The target is a TNT domain-containing protein from Eurotiales.

Target sequence: MYARFGTICPKQFLEKWAPGPSDAWYTYPPASGFVVDTENQPILGNATLPVGAKVDRFGSEYGSFLAPLGAPYIQRALPPANLNSAPGADYPYNYHVYQVTKEFVVGMGPIAPWFEQPGAGTQYVTYSKVIDLINGGFLRRLTEDEYDERPEYSDNYTPGPGSPQ

Starting minibinder: NELLKLVLIQDPNFEKVLQRTTKKGGHTVITTEYKFKSKKGEGYVLPQLPQEKLPIVNVFIFTKDKSDVKEHFFVPVLEFKKELQKKLDKL

All structures and binding changes here were predicted by a model, not measured.

## Position 69

With Val69Tyr, the complex was predicted to be far more loosely bound. The binder's Val69 had rested on the target's Gly45 and Met108 and formed a backbone hydrogen bond with Asn46. The variant could not be placed reliably, perhaps because a bulky ring crowded that backbone pairing.

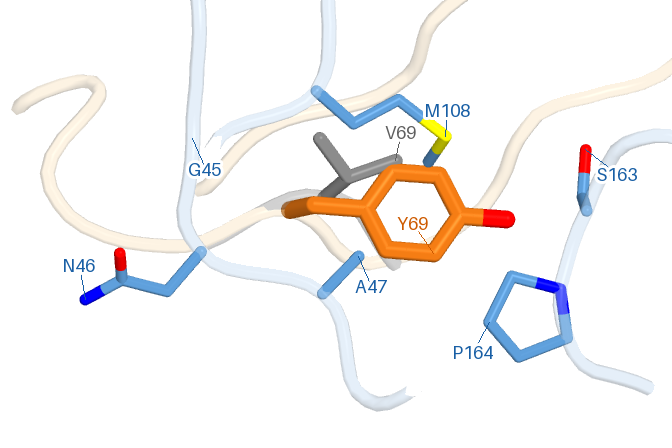
Val69Tyr near the target's Gly45, Asn46 and Met108, with the old side chain gray, the new one orange and target residues blue. Each close-up shows one of several predicted models, with close polar atoms joined by dashes; the discussion ignores those that don't recur across predictions.

## Position 60

For Phe60Pro, the computed call was sharply weaker binding. Phe60, on the binder's fourth strand, had covered the target's Met108, Gly109, Pro110 and Thr122. Proline lacks the aromatic ring and suits strands poorly, which may explain why no dependable pose emerged.

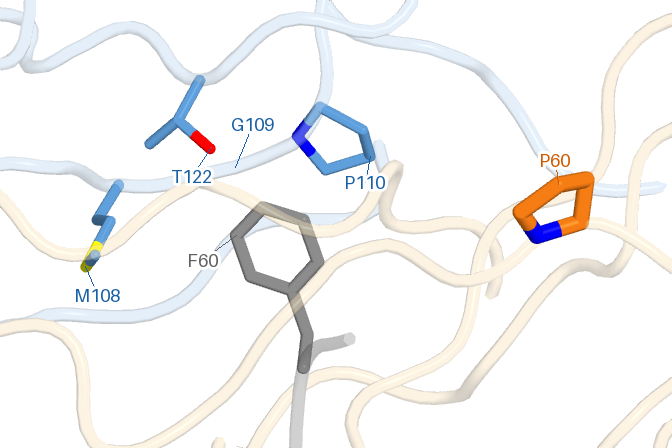
Phe60Pro, laid onto the earlier pose, beside the target's Met108, Gly109, Pro110 and Thr122.

## Positions 60 and 74

Phe60Trp with Phe74Thr left the design a weaker binder in the model. Tryptophan covered the same patch, while threonine lost Phe74's faint contact with the target's Thr122. The binder also lost hydrogen bonds from Gln48 to the target's Ala120 backbone and from Asn58 to Thr122. Either mutation could have been responsible.

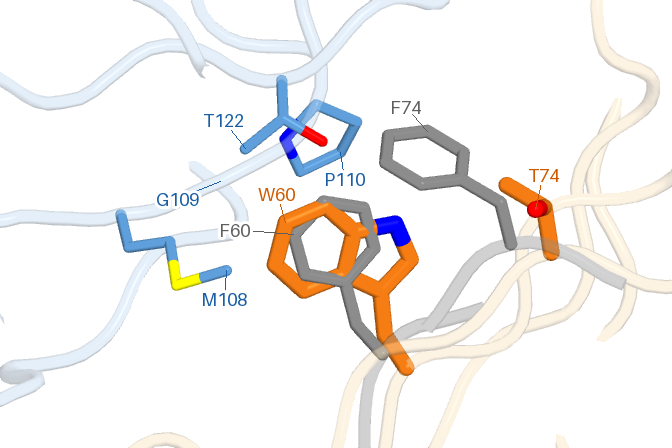
Phe60Trp and Phe74Thr with the target's Met108, Gly109, Pro110 and Thr122.

## Position 72

Introducing His72Tyr greatly lowered predicted affinity. On the binder's fifth strand, His72 had leaned on the target's Met108 and Thr122, hydrogen bonding to the latter. The variant's placement was uncertain, and the longer tyrosine may have been unable to do both jobs.

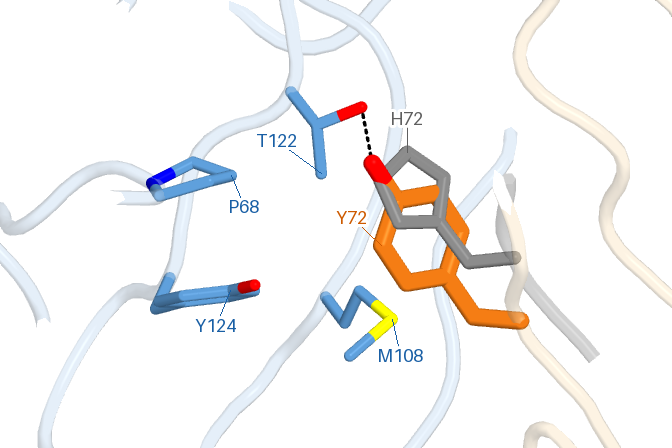
His72Tyr near the target's Met108, Thr122 and Tyr124.

## Valine at 60

Phe60Val appeared highly detrimental to modelled binding, with no trustworthy pose. Valine is hydrophobic and comfortable in strands, so the likely problem was too little reach to cover the patch around the target's Pro110.

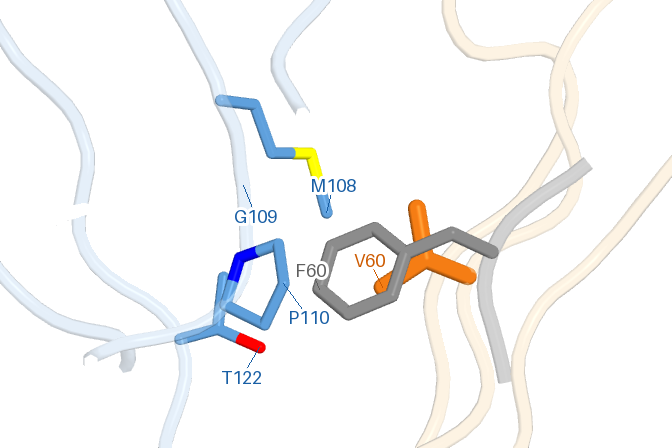
Phe60Val beside the target's Met108, Gly109, Pro110 and Thr122.

## Positions 60 and 62

Against this target, Phe60Trp with Phe62Tyr made for a much worse predicted binder, one the model could not dock with confidence. The binder's Phe62 had lain on the target's Ile43, Leu44 and Gly45. Trp60 had found a pose earlier, casting suspicion on the added hydroxyl, but Tyr62 was never tested alone.

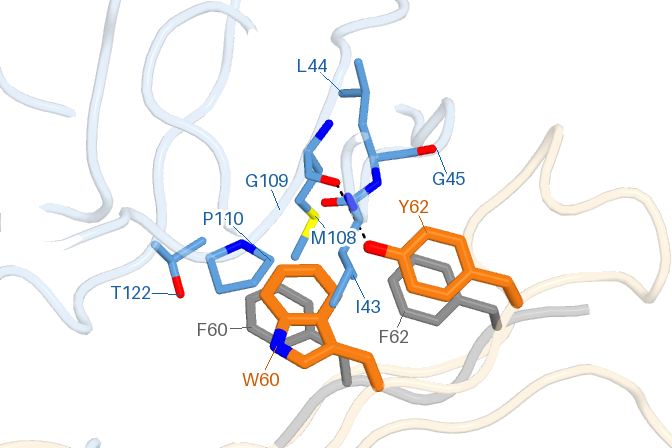
Phe60Trp and Phe62Tyr with the target's Ile43 to Gly45 and Met108 to Pro110.

## Positions 20 and 60

With Arg20Lys and Phe60Gln, the modelled complex seemed far looser, and its pose was unreliable. The binder's Arg20 had made no lasting contact, so putting a polar amide on Phe60's largely nonpolar patch was the likelier cause. The starting design remained the current lead.

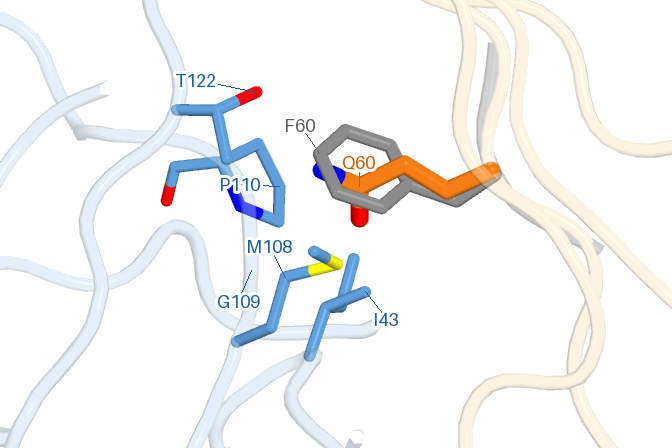
Phe60Gln near the target's Ile43, Met108, Pro110 and Thr122.

## Positions 51 and 74

For Gln51Ser with Phe74Met, the predicted call was much stronger binding. Neither residue at loop position 51 held a contact, and Met74 only grazed the target's Gln75 where Phe74 had grazed Thr122.

The pose shifted, however. The binder's Arg20 gained a hydrogen bond to the target's Val36 backbone, and Thr22 settled on Pro113. The binder's Tyr44 and Gln48 let go of the target's Ile43 and Gln75, respectively, and its Lys24 came near the target's Lys16. The repositioning may explain the gain, though neither mutation could be credited alone. This variant became the current lead.

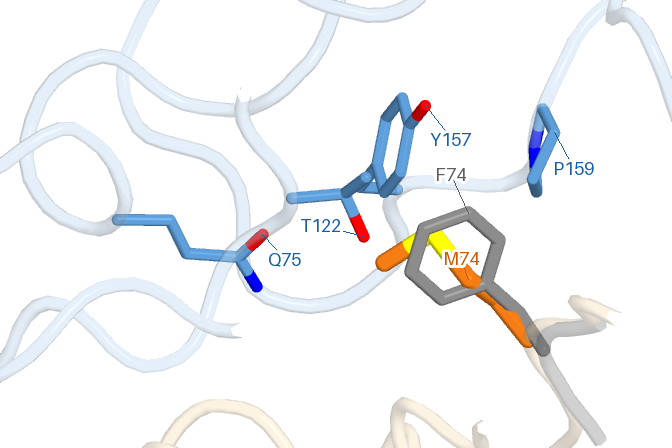
Phe74Met near the target's Gln75, Thr122 and Tyr157.

## Position 24

Lys24Thr left the design a stronger binder in the model. Lys24, on the binder's first strand, had pressed on the target's Pro113 and Glu116 but sat close to the positively charged Lys16. Threonine merely brushed the target's Pro113 and Glu116 to Pro118, so relief of charge repulsion probably outweighed the lost packing. The mutation joined the current lead.

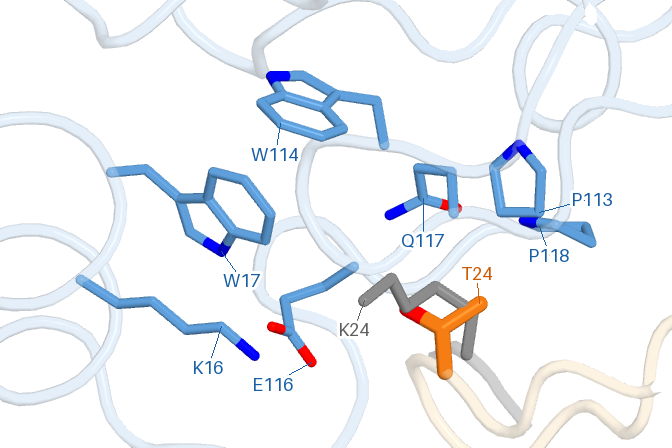
Lys24Thr near the target's Lys16, Pro113 and Glu116.

## Position 25

Introducing Gly25Asn kept predicted affinity about level. The binder's loop glycine had skimmed the target's Gly6, Thr7 and Glu116. Asparagine packed on Gly6 and Thr7 and hydrogen bonded to Thr7 and the Glu116 backbone. The binder's Thr24 also packed more closely, but its Val29 left the target's Pro113, possibly offsetting the gains. The lead kept glycine.

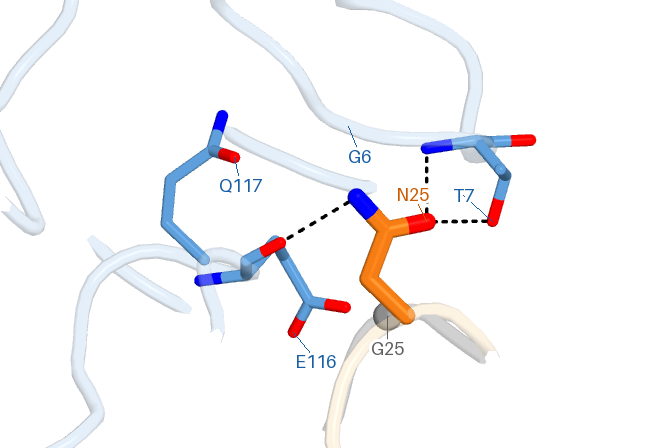
Gly25Asn with the target's Gly6, Thr7 and Glu116.

## Positions 29 and 54

Val29Asn with Leu54Glu appeared very damaging to computed binding. The binder's Val29 had sat on the target's Pro113 and Pro118, and Leu54 on Ile74 and Gln75. Neither polar replacement held a contact, as might be expected on mostly nonpolar surfaces, though their effects could not be separated. The pose shifted, and the binder's His27 also left the target's Pro118.

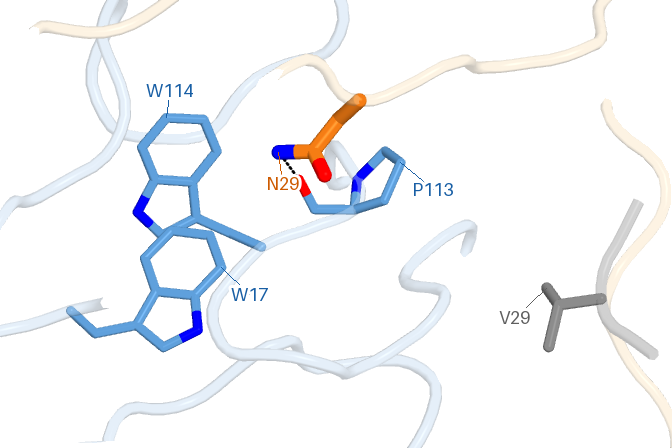
Val29Asn near the target's Trp17, Pro113 and Trp114, with the old binder laid onto the new pose.

## Position 68

Against the target, Asp68Gln made for an essentially unchanged predicted binder and was not kept. Both loop residues only brushed the target's Gly45 and Asn46, suggesting that charge mattered little here. A new contact between the binder's Leu54 and the target's Met1 brought no clear benefit.

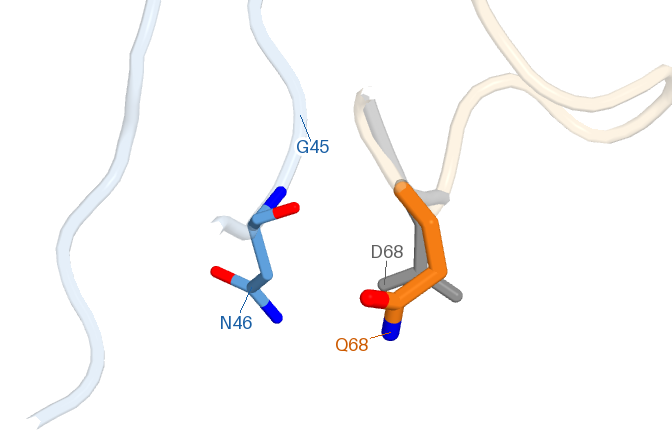
Asp68Gln beside the target's Gly45 and Asn46.

## Positions 48 and 49

With Gln48Leu and Leu49Ile, the complex seemed more loosely bound in the model. In the current lead, Gln48 on the third strand hydrogen bonded to the target's Ile111 backbone and packed on Ala120. Leucine packed on Pro110 and Ala120 but could not make that bond, the likelier cost, since position 49 just grazed Ala120 either way.

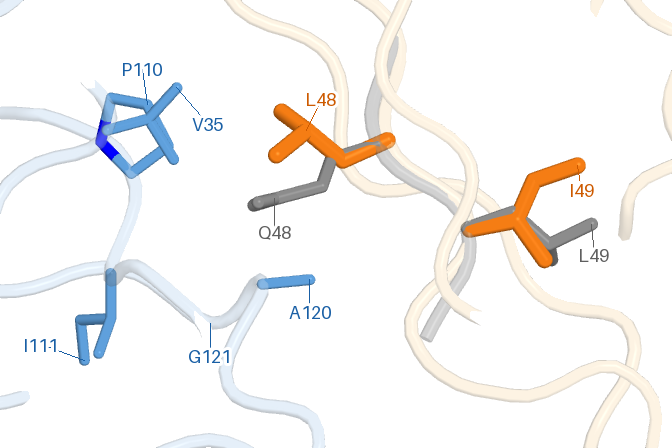
Gln48Leu and Leu49Ile near the target's Pro110, Ile111 and Ala120.

## Phenylalanine at 48

For Gln48Phe, the computed call was weaker binding. The ring lay on the target's Val35, Ile43 and Pro110, giving up the Ile111 bond. The pose moved, and despite new contacts elsewhere, the binder's Thr22, Val29 and Leu46 slipped off the target's Pro113, Pro118 and Pro110, respectively.

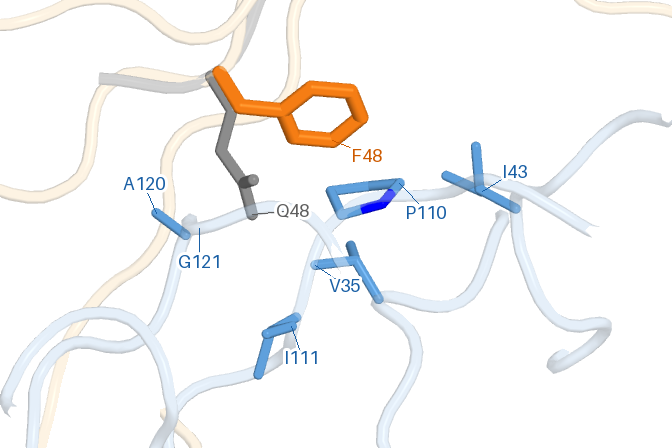
Gln48Phe with the target's Val35, Ile43, Pro110 and Ile111.

## Threonine at 48

Gln48Thr left the design a weaker predicted binder. Threonine packed on the target's Pro110 and Ala120 but, although polar, was probably too short to reach the Ile111 backbone. Extra contacts from the binder's Arg20 did not compensate. Every replacement for Gln48 had lost that hydrogen bond, suggesting it mattered.

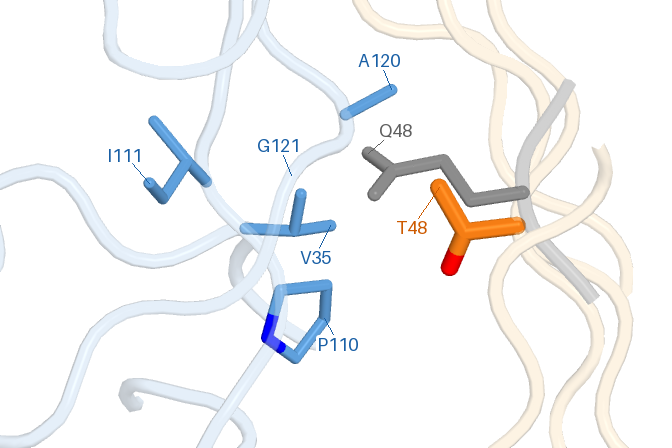
Gln48Thr near the target's Pro110, Ile111 and Ala120.

## Position 27

Introducing His27Asn steeply lowered predicted affinity. His27, on the binder's second strand, had rested on the target's Pro118, while asparagine found no stable partner. The pose shifted, the binder's Val29 left the target's Pro113 and Pro118, and some contacts of the starting design returned. The histidine ring may have helped secure the lead's pose.

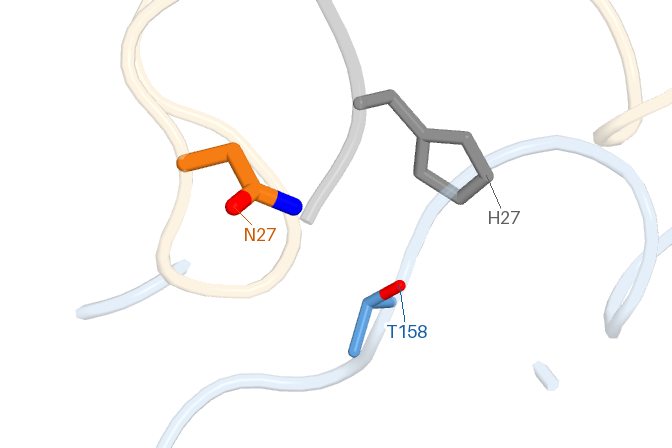
His27Asn near the target's Thr158, with the old binder laid onto the new pose.

## Position 66

Lys66Ala appeared inconsequential for modelled binding and was not carried forward. Lysine and alanine alike scarcely met the target's Leu44 and Gly45, so the long, charged side chain in this loop probably contributed little.

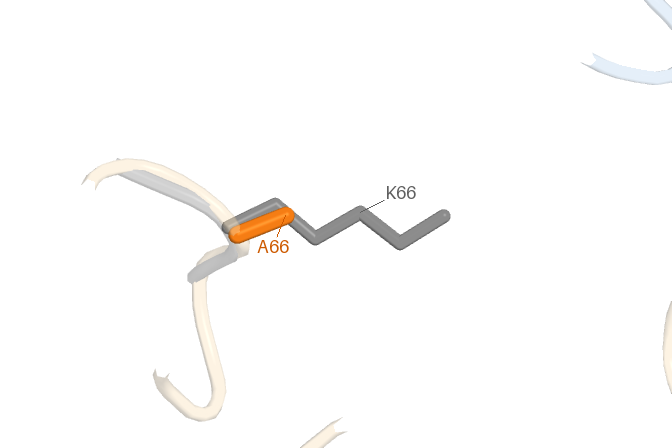
Lys66Ala, with no target residue close enough to be drawn.

## What this target wants

The best design carried Lys24Thr, Gln51Ser and Phe74Met. It had a confidently modelled interface and was predicted to bind far better than the start.

Final sequence: NELLKLVLIQDPNFEKVLQRTTKTGGHTVITTEYKFKSKKGEGYVLPQLPSEKLPIVNVFIFTKDKSDVKEHFMVPVLEFKKELQKKLDKL

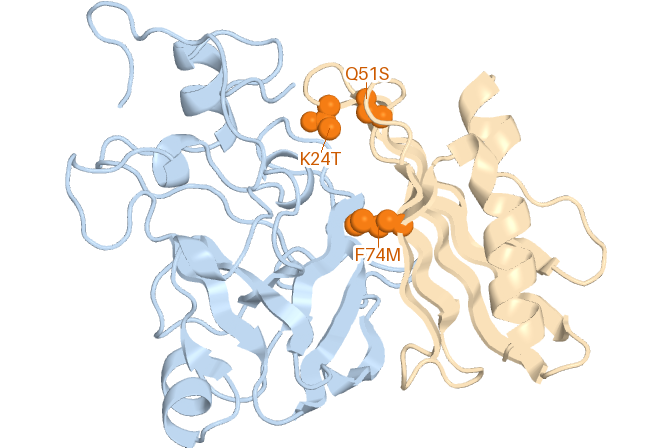
The final complex, with the target pale blue, the binder pale orange and the mutated side chains as orange spheres.

The predictions favor a binder that covers the target's nonpolar patches with closely fitted side chains. That means phenylalanine at 60 over the target's Met108 to Pro110, probably phenylalanine at 62 over Ile43 to Gly45, and a compact valine at 69 beside the backbone pairing with Asn46. A histidine at 27 suits the target's Pro118, with nonpolar residues likely preferred at 29, against Pro113 and Pro118, and at 54, against Ile74.

They also favor polar groups with the reach to hydrogen bond: Gln48 to the target's Ile111 backbone and His72 to Thr122. The binder's Arg20 and Asn58 add bonds to the target's backbone in the best pose, while positions 25, 66 and 68 look tolerant. The things to avoid are a positive charge near the target's Lys16, small or polar residues at 60, tyrosine at 69 or 72, and extra packing bought at the cost of Gln48's hydrogen bond.